Mutations in a minibinder against an IPExxxVDY family protein

The target was an IPExxxVDY family protein from Bacteroidota: MAKKTLFRLEFETEYRVVGVFCPEKDYRLCWLLNSKMGYNFRRLPDFEQVSVEDKPSSFYSVFGFEIESLQRTFFLMNNRSSNGSRLFASPPGLDYLMLVKADESRFNFSDLVKKIRTLPQVTASYLLDDVLGKNKGTFLYDFELYVSQKGKIQKN

The starting binder was: NKEEDKERVKEKLAKVIRRLGSEYGSEETTQQILAVASKYTSLVYAFPGMSKKVAKKRAILFTKKLLSLVLGLEDLDEDFEEVEQ

Predicted complex (target, then binder):
């Protein structure tokens, strides 16, 4: 219902955040997830973190797909911008974020993390929700606007 | 101080939101925008190491994007000049 779209911005906890430590380039990790795990990540417009001081904006690559029948939405986001900035400075060495919206009574995030860890190119992966702390709050609000305006997942 | 600046920015943002919401939206939509903008402003002012100047600019930018998304508005810079003062 169109009337409820704005209310989703008040429920920032709909996304769980999975950290992925992987030295591969964004397109290569995307390909690995698609070919080895059966996902359908496609490139979306970059996420812009606008600088409001004397620093340039940072742009982070984003890929996304959804499984509409299961109401599951996945995003893969580079934690490192083209200009070298990091979206999240902690944990150290974080390469990628996987943001997942799914019904937690029907989706096992531990199994997701275990499957990601089976990729030889992935050096570590775990849930980041508690590790990110307060930084998660402001990011999720900015991300919800991004999804609504620029990061809409294209349907076939 | 930072707490006083936060409340002043919230009040100024609310005035802009109510004006545009009354003209282009509904009362229900306006209240939703107010709630989200207020919550975002609180989050950004609470961010560790965030200066008042940067927090204010981020709150303004977010609110502009929110109004554009929900009300379909464009070119809101003039509407926010009062807040930036």
């Amino acid at each position: 219902m169109a009337k409820k779209t704005l209310f989703r911005l008040e429920f920032e906890t709909e996304y769980r955040v999975v950290g992925v430590f992987c030295p591969e380039k964004d397109y290569r990790l995307c390909w690995l997830l698609n070919s080895k795990m059966g996902y359908n990540f496609r490139r979306l417009p970059d996420f812009e973190q606008v600088s409001v001081e004397d620093k340039p904006s940072s742009f982070y690559s984003v890929f996304g797909f959804e499984i509409e029948s299961l109401q599951r939405t996945f995003f893969l986001m580079n934690n490192r911008s083209s200009n070298g900035s990091r979206l999240f400075a902690s944990p150290p060495g974080l390469d990628y974020l996987m943001l997942v919206k799914a019904d937690e009574s029907r989706f096992n995030f531990s199994d997701l993390v275990k499957k990601i860890r089976t990729l030889p190119q992935v050096t570590a992966s775990y849930l980041l929700d508690d590790v990110l702390g307060k930084n998660k709050g402001t990011f999720l609000y900015d991300f919800e606007l991004y999804v609504s305006q620029k990061g809409k997942i294209q349907k076939n | 101080n930072k707490e006083e600046d936060k409340e002043r920015v919230k009040e100024k943002l609310a005035k802009v939101i109510r004006r545009l919401g009354s003209e282009y939206g509904s009362e229900e939509t306006t209240q939703q925008i107010l709630a989200v903008a207020s919550k975002y402003t609180s989050l950004v002012y609470a961010f560790p190491g965030m200066s008042k100047k940067v927090a204010k600019k981020r709150a303004i930018l977010f609110t502009k994007k929110l109004l554009s998304l929900v009300l379909g508005l464009e070119d809101l810079d003039e509407d926010f000049e009062e807040v930036e003062q």

All structures and binding outcomes here were computed predictions, and none was measured.

The first mutant combined S51->A, F62->K and L69->M. In the binder's third helix, F62 lay against target Y141 and L145, and L69 against target S148 and Q149; loop residue S51 had no regular partner. The calculation strongly disfavored this mutant and could not place it reliably. A charge in place of the hydrophobic ring was a plausible cause, though not tested alone. The starting sequence remained the working design.

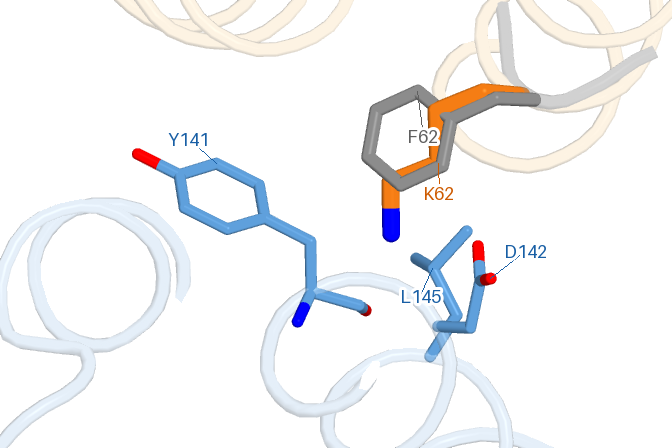
F62->K is overlaid on the working design's pose, with the old side chain gray, the new one orange and target Y141, D142 and L145 blue. Dashes in these pictures mark polar contacts in a single prediction; only those that persist from model to model count as bonds in the text.

Next came V36->Y, Y40->L and V54->Y. Binder V36 and Y40, in the second helix, both touched target Y141, and Y40 also hydrogen-bonded to target D142; third-helix V54 met target V52. The set was heavily disfavored and dropped, with no dependable binding mode. Leucine lacks the hydroxyl for that bond, and tyrosine may have crowded position 36.

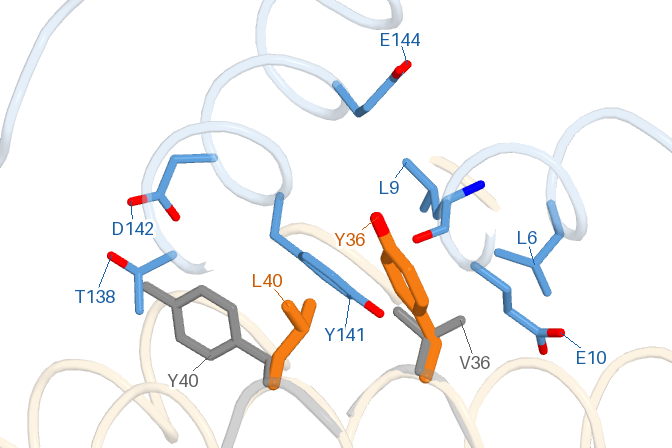
V36->Y and Y40->L are overlaid on the working design's pose near target L6, Y141 and D142.

K57->E, F62->L and V70->W altered third-helix residues that touched, respectively, target V52, the Y141/L145 pair and L6. The calculation disfavored them by a wide margin, leaving the complex unresolved. Reversing a charge, removing a ring or adding tryptophan's bulk could each have been responsible.

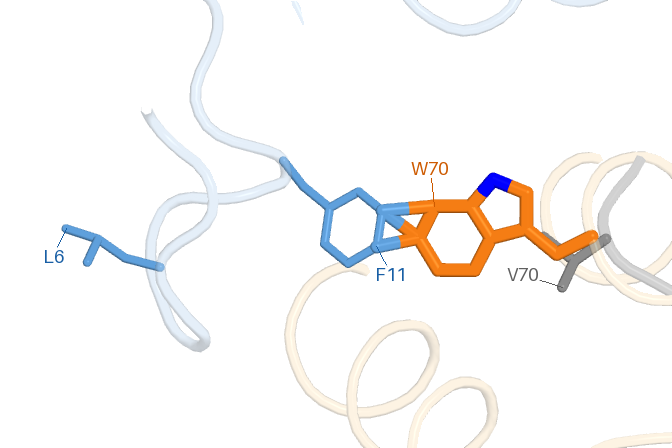
V70->W is shown beside target L6 and F11.

Another mutant paired Y40->L with L43->F. Both original residues rested on target Y141, with Y40 also bonding to target D142. The pair was strongly disfavored, and no trustworthy arrangement emerged. Y40->L had now appeared in two rejected mutants, casting suspicion on the lost tyrosine and leaving the effect of F43 unknown.

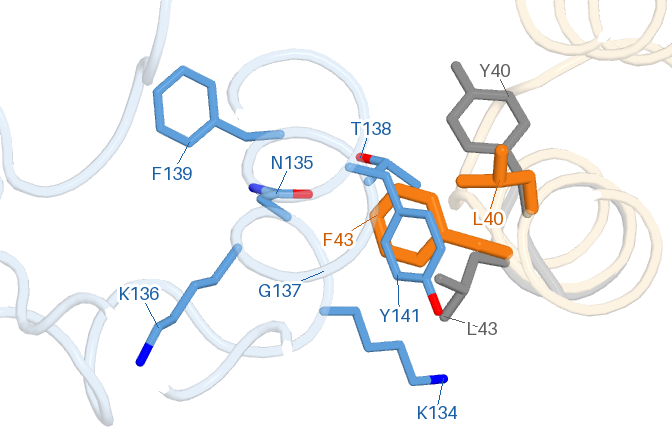
L43->F and Y40->L are overlaid on the working design's pose near target G137, T138 and Y141.

F62->I, K65->Y and V70->E followed. Binder F62 and K65 shared target L145, K65 made a backbone hydrogen bond with target Q149, and V70 touched target L6. The calculation sharply disfavored the combination and gave no reliable placement. Isoleucine may have covered the target less well than a flat ring, and glutamate would be a poor partner for leucine.

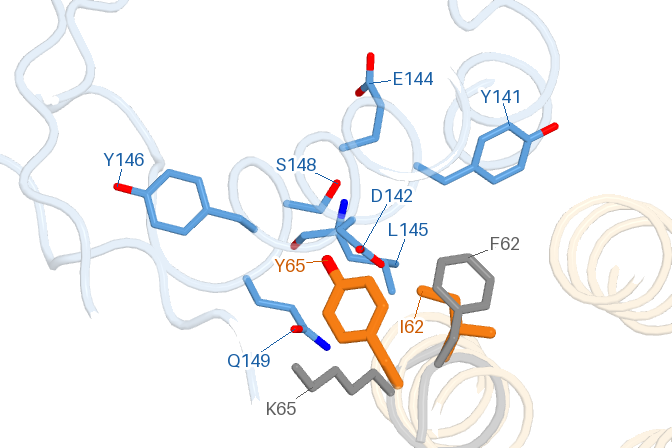
K65->Y and F62->I are overlaid on the working design's pose near target Y141, L145 and Q149.

L43->E and K65->L replaced binder residues lying on target Y141 and L145, respectively. This mutant was also greatly disfavored, with its contacts too uncertain to read. The cost of stripping water from a carboxylate beside an aromatic ring offered one possible explanation.

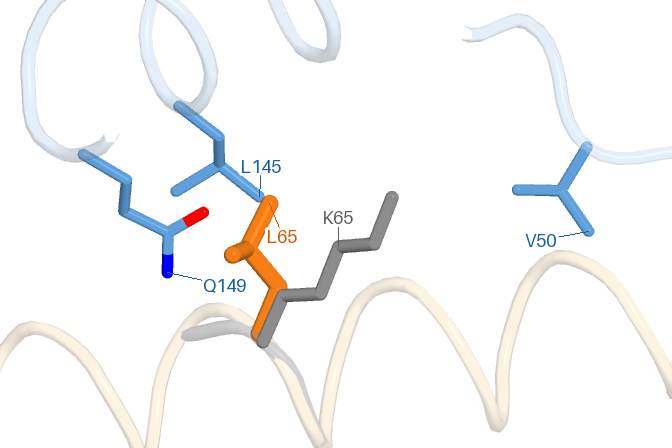
K65->L is overlaid on the working design's pose near target V50, L145 and Q149.

R8->E and V16->I changed first-helix positions without lasting target contacts, while the accompanying V36->S changed a partner of target Y141. The calculation disfavored the mutant, so the working design stayed unchanged. Binder S36 touched target F11 instead of Y141, and binder L69 gained target F7. Small, polar serine probably suited these aromatic neighbors poorly, although the first-helix mutations might also have mattered.

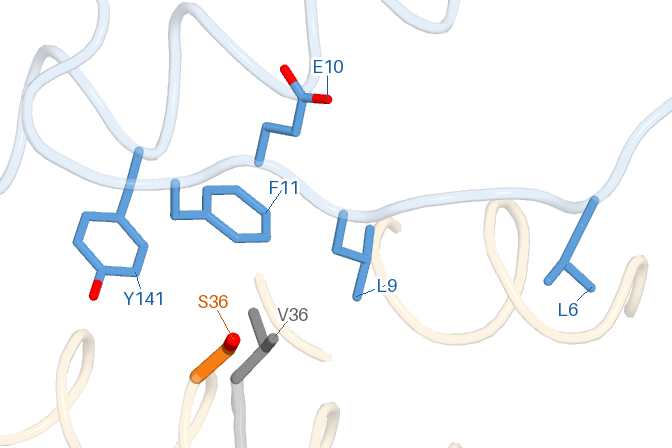
V36->S is shown with target F11 and Y141.

The next mutant carried V44->I, R58->I and L69->Y. Second-helix V44 grazed target T138, third-helix R58 formed a salt bridge with target D142, and L69 met target S148 and Q149. It was strongly disfavored and yielded no credible complex. Isoleucine could not pair with the aspartate's charge, a likely cost among the three changes.

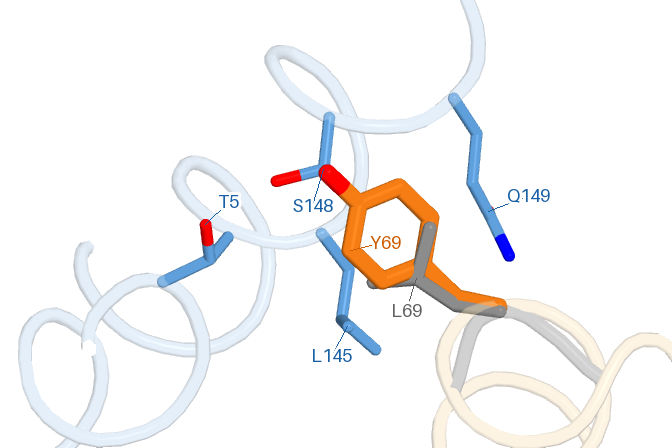
L69->Y is overlaid on the working design's pose near target L145, S148 and Q149.

F47->H and K65->R were then tried together. F47, in the loop after the binder's second helix, leaned on target N135; K65 touched target L145 and bonded to Q149. The calculation favored the pair, which entered the working design. H47 kept the N135 contact and added a hydrogen bond, while R65 only brushed target E48, V50, L145 and Q149. Binder K57 also gained a hydrogen bond to the backbone of target V52. A polar ring plausibly suited asparagine better, but neither mutation was isolated.

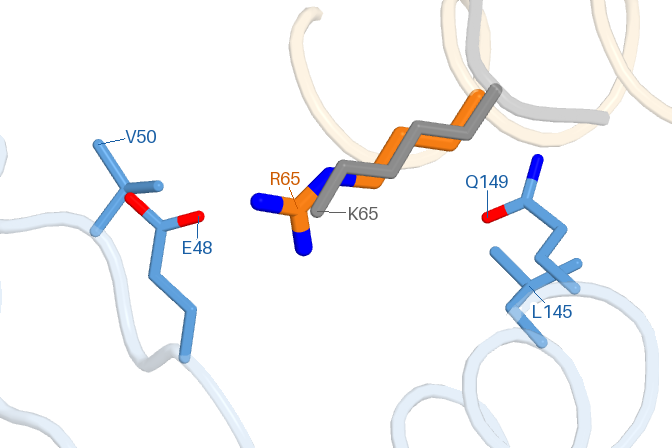
K65->R is shown with target E48, V50, L145 and Q149.

H47->N and R58->F replaced the histidine bonded to target N135 and the arginine that touched target V52 and paired with D142. This mutant was heavily disfavored and discarded. N47 kept the hydrogen bond without the packing, and F58 kept V52 without the salt bridge. Binder K57 lost its backbone bond, and V70 lost target L6. The result suggested that the ring at 47, the charge at 58, or both were useful.

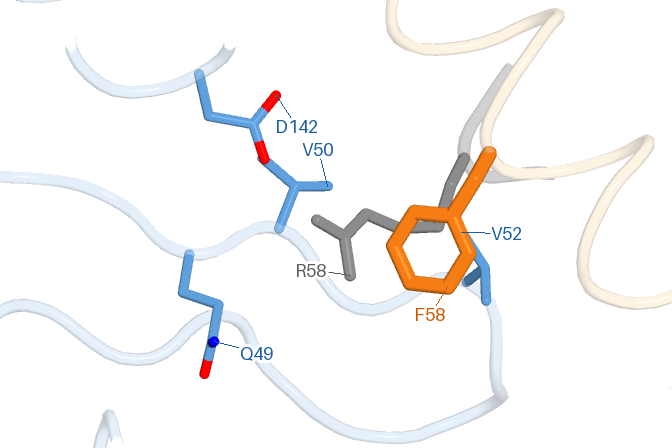
R58->F is shown with target V50, V52 and D142.

L61->R and L66->A changed third-helix leucines that contacted target V50 and L6, respectively. The calculation disfavored them, and neither was kept. R61 still reached V50, but A66 merely skimmed target L145. The binder shifted, separating its Q32 from target L6 and its H47 from target N135. Shortening L66 may have removed a hydrophobic support that helped orient the binder.

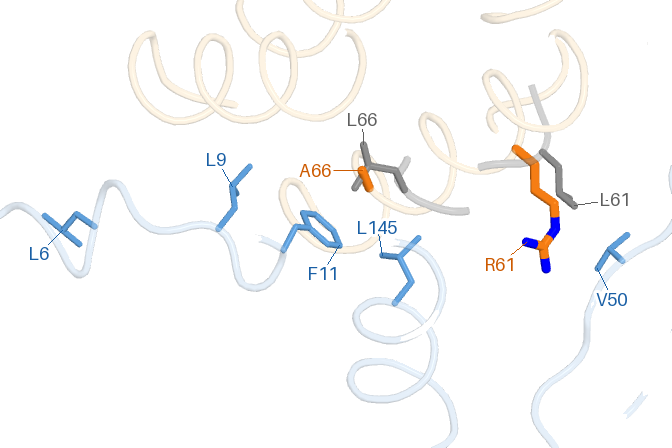
L61->R and L66->A are shown with target L6, V50 and L145.

V36->I came with P48->S. Binder V36 sat against target Y141, whereas loop residue P48 had no consistent contact. Favored by the calculation, this mutant became the working design. I36 spanned target F11 and Y141, and S48 found no steady partner. Binder L69 gained target L9, while K57 lost its bond to the target V52 backbone. Isoleucine's extra carbon probably let it reach both rings, where valine and serine each reached one, though a more flexible loop could have contributed.

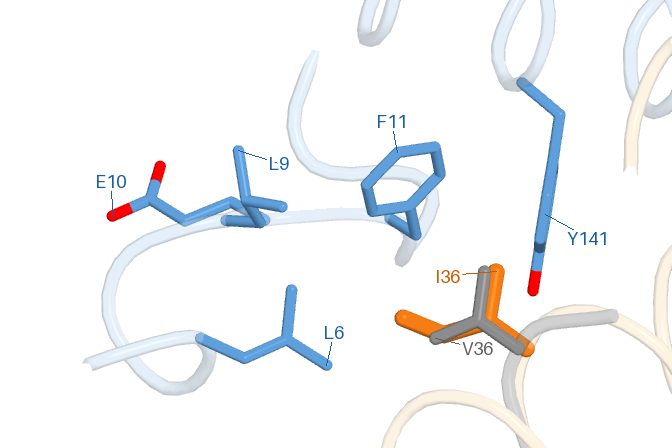
V36->I is shown with target L9, F11 and Y141.

T41->V, L43->F and K52->A were made together. Binder L43 lay on target G137 and Y141; T41 and K52, in the second and third helices, lacked stable target contacts. The calculation favored the mutant, and all three were carried forward. F43 retained both partners and added packing and a backbone hydrogen bond with target T138. Binder Y40 and H47 also met T138, with H47 hydrogen-bonding to it. The broad ring may have fitted the space over the glycine, although the other mutations could have helped indirectly. This made Y40->L the likelier problem in the earlier pairing with L43->F.

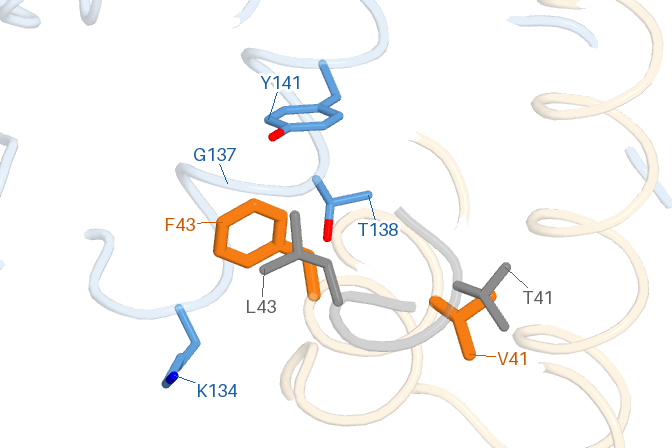
L43->F and T41->V are shown with target K134, G137, T138 and Y141.

Y40->G and K57->F replaced the tyrosine contacting target T138, Y141 and D142 and the lysine lying on target V52. The pair was disfavored by a large margin and could not be positioned with confidence. Glycine removed both ring and hydroxyl and may have loosened the helix, consistent with the earlier results at position 40.

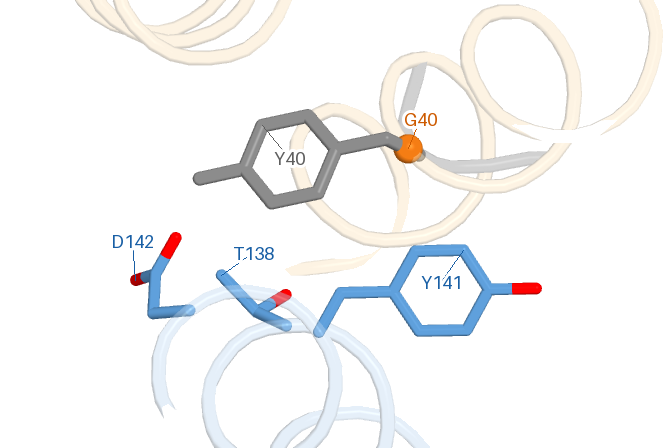
Y40->G is overlaid on the working design's pose near target T138, Y141 and D142.

I36->F and R65->E changed the isoleucine against target F11 and Y141 and the arginine lightly touching target E48, V50, L145 and Q149. The calculation strongly disfavored this mutant and settled on no reliable geometry. Phenylalanine may have been too bulky, and glutamate may have been repelled by target E48.

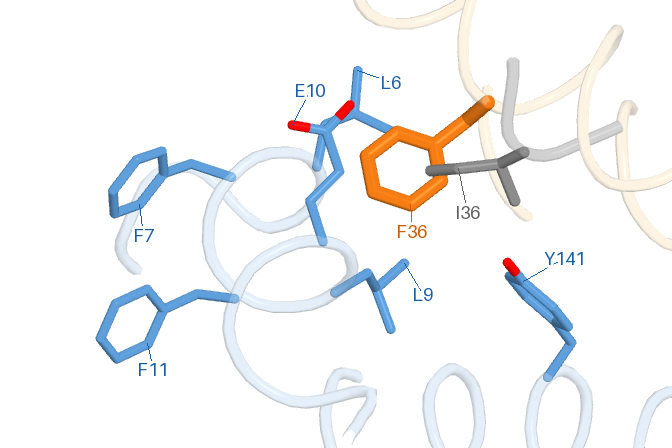
I36->F is shown with target L6, F11 and Y141.

The best design carried V36->I, T41->V, L43->F, F47->H, P48->S, K52->A and K65->R. It was strongly favored over the start and had a confidently predicted interface. Its sequence was: NKEEDKERVKEKLAKVIRRLGSEYGSEETTQQILAIASKYVSFVYAHSGMSAKVAKKRAILFTKRLLSLVLGLEDLDEDFEEVEQ

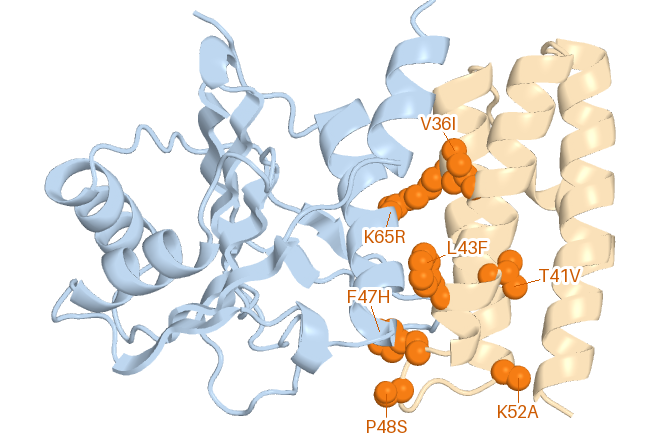
The final complex is shown with the target pale blue, the binder pale orange and the mutated side chains as orange spheres.

Overall, the predictions favored a binder that surrounded target Y141 and its neighbors with hydrophobic side chains: medium-sized isoleucine at 36 and aromatic rings at 40, 43 and 62. They also favored polar partners for target D142, supplied by the binder's Y40 hydroxyl and R58 charge. In the binder's loop, H47 offered a hydrogen-bonding ring to target N135 and T138, and S48 also bonded to N135 in the final model. Along the third helix, K57 and L61 covered target V52 and V50, while nonpolar L69 and V70 met target F7.

The predictions disfavored mutants that replaced binder Y40, R58 or F62, put serine or an aromatic ring at 36, shortened L66, or introduced glutamate at 43, 57, 65 or 70. Because every mutant combined mutations, these preferences remained inferences, best supported at Y40 and F62, where different replacements repeatedly accompanied large predicted losses.